# Designing a minibinder against a GNAT family acetyltransferase

We begin with a 94-residue minibinder that lies across the strands and neighbouring loops of its target, a GNAT family acetyltransferase from Eubacteriales.

Target sequence: MNEKIDLSGVFSLAYIKKSRYTGSFHSMRYLLELKDGQIAATIYPGPYCFEVTPDNEKETAFFEYSPEGLNETVAWLNQCYDERYREKDTLLTGDETIQ

Starting design: QKILNKPSKDPKVNSIVELLLKVIEKIGYNYSVSGFKSREEFLVKIAEDTQFLFLYEKYAIEKGELKEFKKTKKYLKKFRKKMVKKFKKEYLNQ

Folding the sequences together gives this model.
């Protein structure tokens, strides 16, 4: 399996100084924002948008606001996907995912 | 995918959903549509997706369709704002 979350093509650290950045990887949703000088990365499920998703369904981790911290953020997102979503998405293959 | 086969009462919602599903496919955006209970839920969710919107903009520029993209983005922003308030109410009443 070669497919992983890779933010290098469309994401910039400068973007989250002014706006939250949300994305998706299959069924996993994630939100990146700047909080207290750090990258705050939150994963959450569908189908609801971030504002209406219950807090107990959100998980947040913090990383340095730097290129190194961004690398750690991406690694964490991929780990979360592998641990919490990949098996579930695999069981749903073919019917529900637009590739 | 079965859920997104049920049309909305609003023809505009149907038109935009069909457009966005085609765009998702053409740009190869890895996006699961499972779990949505309506076309409206899909639109609200995809409208918040910053990554999708940046990729769609790039696609629209390449195809010479930037004006159409800007119209769609504006519609999605208004639609999401309206519907988030409705969905919050429904969630709190469950």
């Amino acid at each position: 399996m070669n497919e992983k979350i890779d933010l290098s093509g469309v994401f910039s650290l400068a973007y989250i100084k002014k706006s939250r950045y949300t994305g998706s990887f299959h069924s996993m949703r994630y939100l990146l924002e700047l909080k207290d000088g750090q990258i705050a990365a939150t994963i959450y499920p569908g189908p609801y948008c971030f504002e209406v998703t219950p807090d107990n369904e959100k998980e947040t981790a913090f990383f340095e606001y730097s290129p190194e911290g961004l690398n750690e953020t991406v690694a964490w997102l991929n780990q979360c996907y592998d641990e919490r979503y990949r098996e579930k998405d695999t069981l749903l293959t073919g019917d529900e995912t637009i590739q | 995918q079965k859920i997104l086969n049920k049309p909305s009462k609003d023809p505009k919602v149907n038109s935009i959903v069909e457009l966005l599903l085609k765009v998702i496919e053409k740009i190869g955006y890895n996006y699961s549509v499972s779990g949505f209970k309506s076309r409206e839920e899909f639109l609200v969710k995809i409208a918040e997706d910053t990554q999708f919107l940046f990729l769609y903009e790039k696609y629209a520029i390449e195809k010479g369709e930037l004006k159409e993209f800007k119209k769609t983005k504006k519609y999605l922003k208004k639609f999401r704002k309206k519907m988030v308030k409705k969905f919050k109410k429904e969630y709190l009443n469950q």

Every verdict on binding comes from a prediction of the interface, so outcomes, like structures, are computed rather than measured.

The binder's loop from Tyr29 to Ser32 runs along target Ser24 to Ser27. Its second helix faces target Arg29 and Pro47 to Cys49, its third rests against target Tyr15, Tyr21 and Thr22, and its fourth reaches target Glu51 to Pro54. Each variant edits the binder and is compared with the incumbent, the best design so far.

1. We start with Thr50Val, in the third helix. The threonine packs against target Tyr15, Tyr21 and Thr22, hydrogen-bonding to Thr22 through both backbone and side chain. The edit is expected to make little difference, and the incumbent stays. Valine keeps the packing and backbone bonds, which suggests that shape matters more here than the hydroxyl.

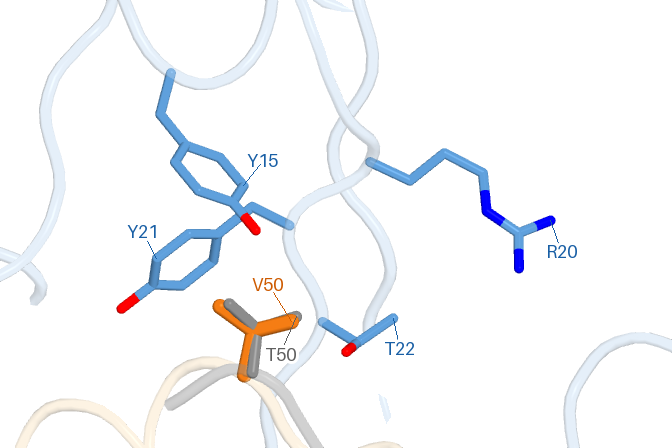
Thr50Val beside target Tyr15, Arg20, Tyr21 and Thr22, with the old side chain gray, the new one orange and target residues blue. In every panel, a dashed line is a polar contact in that particular model; a bond that most other predictions lack is treated as absent in the text.

2. Next door is Gln51Tyr. The glutamine hydrogen-bonds to target Tyr21, Tyr30 and the backbones of Thr22 and Ser24. This edit is expected to hurt. The variant has no reliable placement on the target; a rigid ring probably cannot fit where the slender amide does.

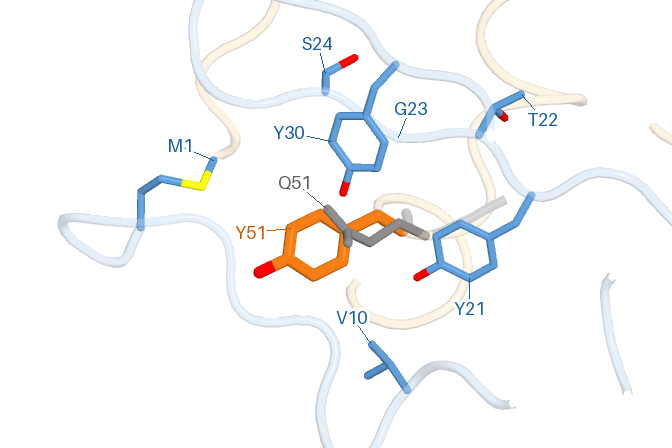
Gln51Tyr with target Tyr21, Thr22, Gly23, Ser24 and Tyr30.

3. Ile24Leu changes a first-helix residue with no lasting hold on the target. Predicted binding stays about level. Leucine makes no consistent contact either, as we might expect of so similar a side chain.

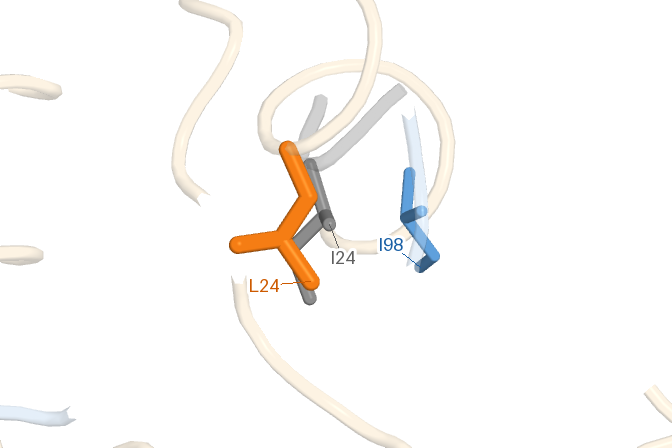
Ile24Leu near target Ile98.

4. Phe36Tyr adds a hydroxyl to a loop residue resting on target Pro47. We expect it neither to help nor to hurt. Tyrosine keeps that packing and hydrogen-bonds to target Arg29, but binder Lys45 and Gln51 lose bonds to the target backbone, perhaps cancelling the gain.

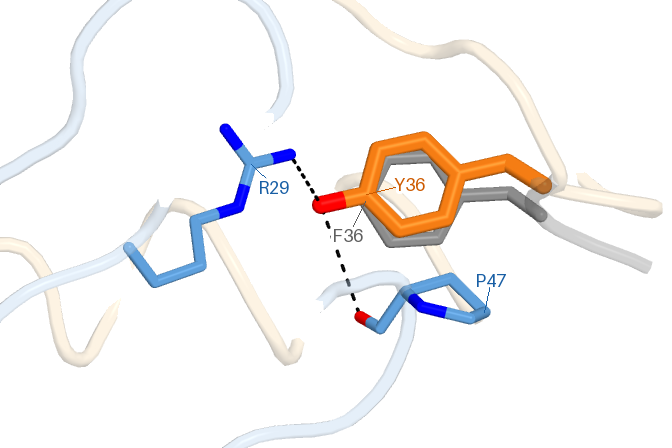
Phe36Tyr with target Arg29 and Pro47.

5. Asp49Lys reverses a charge just before the third helix, where the aspartate lies against target Gly23 and hydrogen-bonds to Ser24. The edit is expected to hurt badly. No trustworthy binding arrangement emerges. Lysine probably forfeits the Ser24 bond while bringing a long, positive side chain near target Arg29.

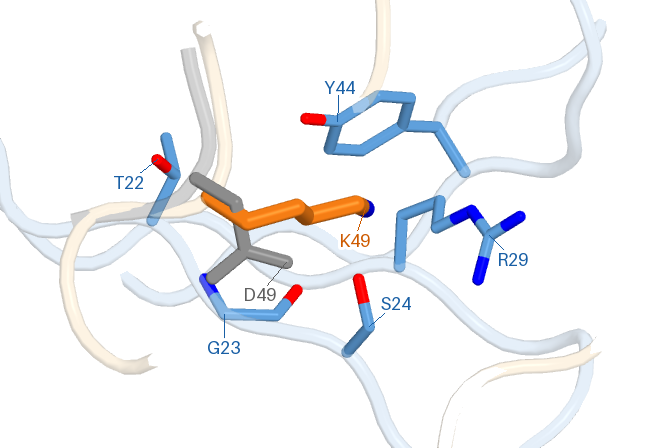
Asp49Lys, overlaid on the earlier design's pose, with target Thr22, Gly23, Ser24, Arg29 and Tyr44.

6. With Thr50Trp we return to the threonine nestled against target Tyr15, Tyr21 and Thr22. The prediction is that this hurts, and the binder's position becomes uncertain. Since valine is tolerated, the likely trouble is bulk, which could push apart the paired backbones.

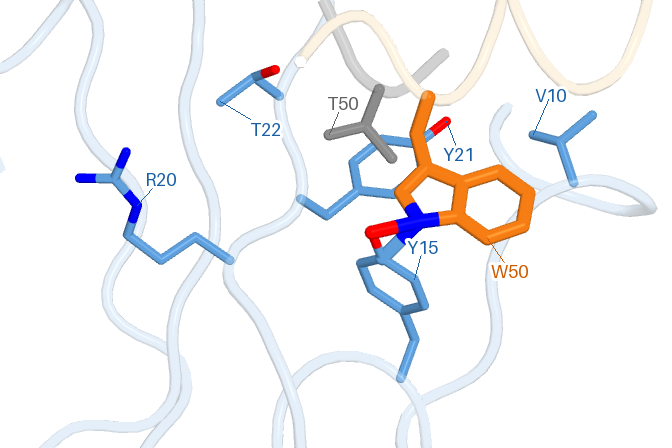
Thr50Trp with target Val10, Tyr15, Arg20, Tyr21 and Thr22.

7. Ser32Asp alters a loop serine that pairs backbones with target His26 and touches Ser27. Binding is expected to suffer. Without a dependable model of the complex, we can only suspect the added size or the charge.

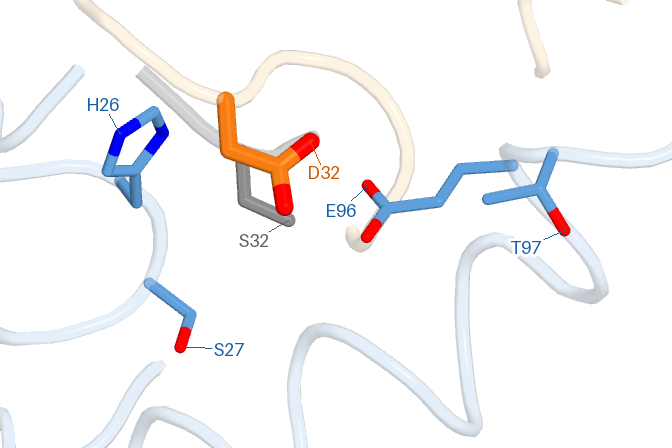
Ser32Asp with target His26, Ser27, Glu96 and Thr97.

8. Now take Lys45Tyr, in the second helix. The lysine packs on target Arg29, Pro47 and Tyr48 and bonds to the backbones of Pro45 and Tyr48, with its positive charge close to the arginine's. The expected effect is negligible. Tyrosine lies against Arg29 and hydrogen-bonds to target Ser24, so relief from repulsion may be offset by losing lysine's backbone bonds.

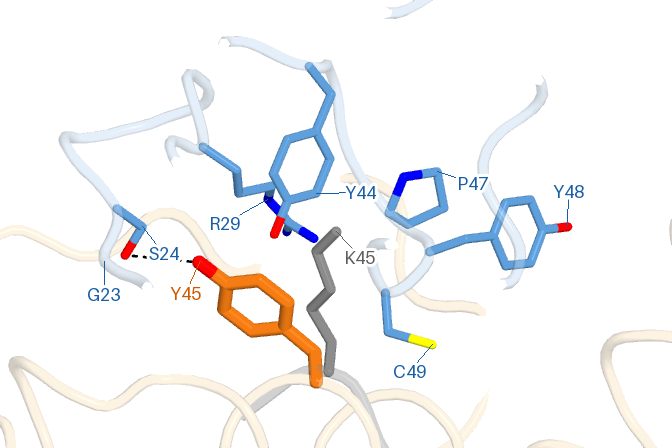
Lys45Tyr with target Ser24, Arg29, Pro47 and Tyr48.

9. Glu48Ser shortens another second-helix residue. The glutamate packs on target Cys49 and hydrogen-bonds to Tyr44 and the Phe50 backbone, while sitting near the similarly charged Glu51. We expect this edit to hurt. The variant does not dock convincingly, and serine is presumably too short to reach those bonding partners.

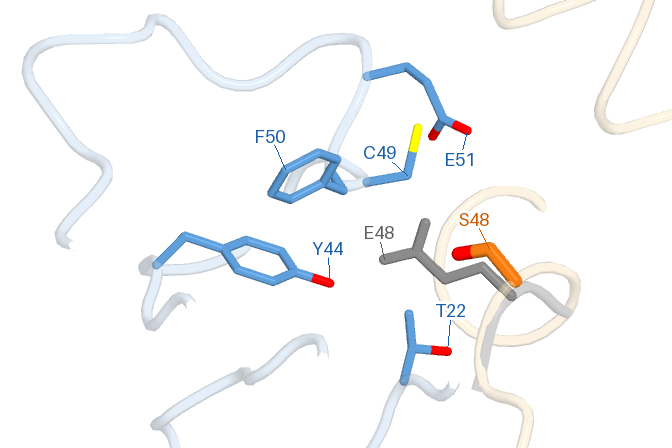
Glu48Ser with target Thr22, Tyr44, Cys49, Phe50 and Glu51.

10. Gly28Asn puts a side chain on a loop residue that has no regular target contact. The prediction hardly moves. Asparagine finds no stable partner either, which probably explains the indifference.

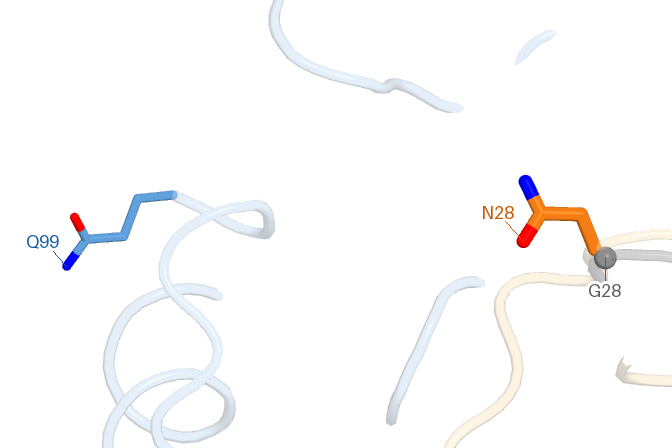
Gly28Asn near target Gln99.

11. Ser32Asn revisits the serine beside target His26 and Ser27, this time with a neutral amide. It is expected to hurt, and the binder cannot be placed with confidence. Asparagine and aspartate both fare poorly, pointing to size or shape more than charge.

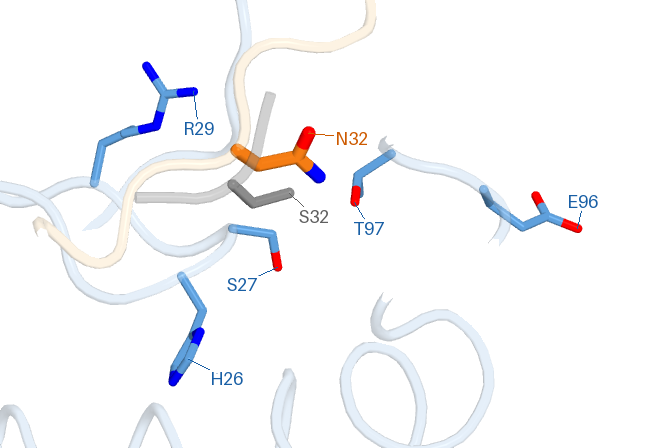
Ser32Asn with target His26, Ser27, Arg29, Glu96 and Thr97.

12. Lys45Asp replaces the lysine next to target Arg29 with a short acid. This is expected to help greatly, and the variant becomes the incumbent. Aspartate gives up lysine's contacts with target Pro45, Pro47 and Tyr48 but forms a salt bridge with Arg29. Because neutral tyrosine brings no gain, the new attraction probably counts for more than simply removing repulsion.

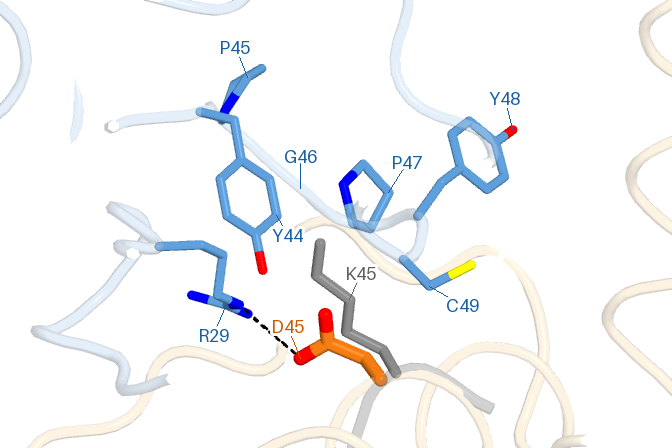
Lys45Asp with target Arg29, Pro45, Pro47 and Tyr48.

13. On that background comes Asn30Pro. This loop asparagine now packs against target Phe25 and His26 and pairs backbones with His26. Expected binding is essentially unchanged, so Asn30 stays. Proline preserves the backbone bond and Phe25 contact, suggesting that the amide is dispensable. A new salt bridge between binder Glu48 and target Arg20 brings no net gain.

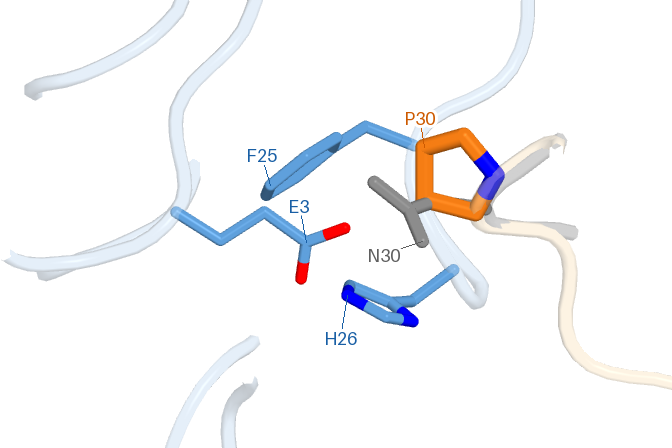
Asn30Pro with target Glu3, Phe25 and His26.

14. Glu41Gln neutralizes a second-helix residue that packs on target Tyr48 in the incumbent. The edit is expected to help, and we carry it forward with Asp45. Glutamine only grazes target Pro47, while the backbone of binder Ser32 gains a hydrogen bond to target Arg29. The effect may be indirect, since glutamine's own contacts do not explain it.

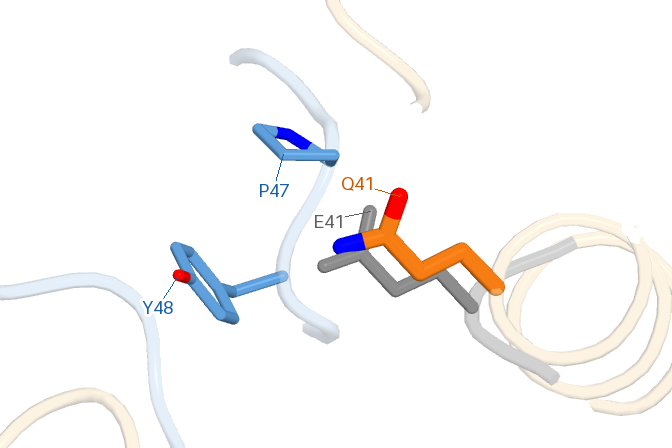
Glu41Gln with target Pro47 and Tyr48.

15. Glu57Lys reverses a third-helix charge that has no persistent target partner. It is expected to be neutral, and the incumbent holds. Lysine also stays clear of the target, probably too distant for its charge to matter.

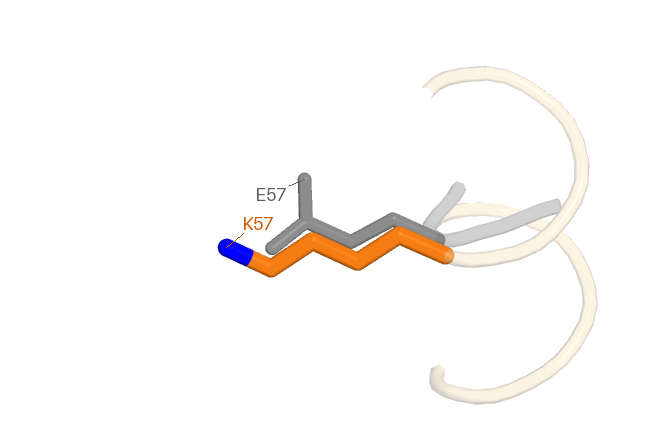
Glu57Lys, with no target residue close enough to draw.

16. Asp45Gln puts a longer, uncharged side chain in place of the aspartate paired with target Arg29. The change is expected to hurt. Glutamine hydrogen-bonds to the backbone of target Cys49 instead, apparently a poor trade for the salt bridge.

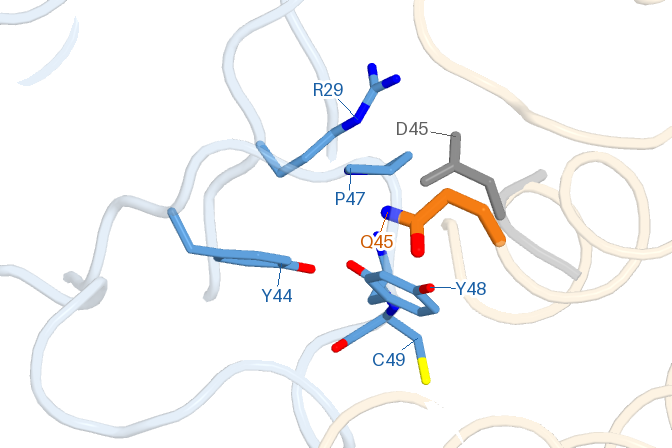
Asp45Gln with target Arg29, Tyr44, Pro47, Tyr48 and Cys49.

17. Asp45Glu keeps the charge that meets target Arg29 and extends it by one carbon. We expect this to hurt as well. Glutamate misses the salt bridge, settling against target Pro47, Tyr48 and Cys49, while binder Glu48 loses its bond to target Tyr44. It seems the acid must also have the proper length.

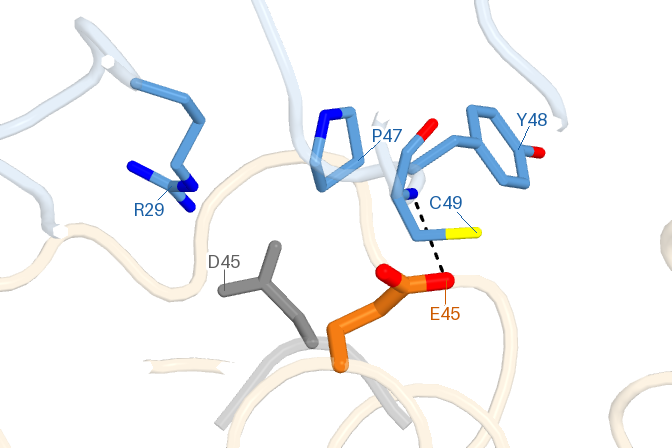
Asp45Glu with target Arg29, Pro47, Tyr48 and Cys49.

The best design overall is therefore Lys45Asp + Glu41Gln, predicted to bind far better than the start, with a confidently modelled interface.

Final design: QKILNKPSKDPKVNSIVELLLKVIEKIGYNYSVSGFKSREQFLVDIAEDTQFLFLYEKYAIEKGELKEFKKTKKYLKKFRKKMVKKFKKEYLNQ

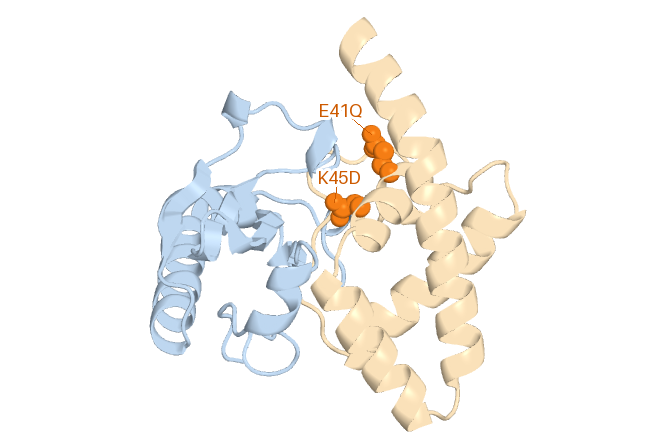
The final complex, with the target pale blue, the binder pale orange and side chains that differ from the start as orange spheres.

So what does this target want? Above all, the predictions favor aspartate at binder position 45, short and negative, paired with target Arg29. They also prefer glutamine to glutamate at binder position 41, for less obvious reasons.

They favor keeping the binder's polar core: Glu48 reaching target Tyr44 and the Phe50 backbone, Asp49 bonding to target Ser24, and Gln51 bonding to target Tyr30. Binder position 50 suits a compact threonine or valine against target Thr22, and position 32 a small serine beside target His26. Binder Phe54 and Leu55 add hydrophobic packing, and Arg80 pairs with target Glu51, though these go untested.

The tested edits at binder positions 24, 28, 30, 36 and 57 change little. What the predictions discourage is a positive charge at 49, large rings at 50 or 51, a shortened side chain at 48, and replacing Ser32 or Asp45 with a longer acid or amide.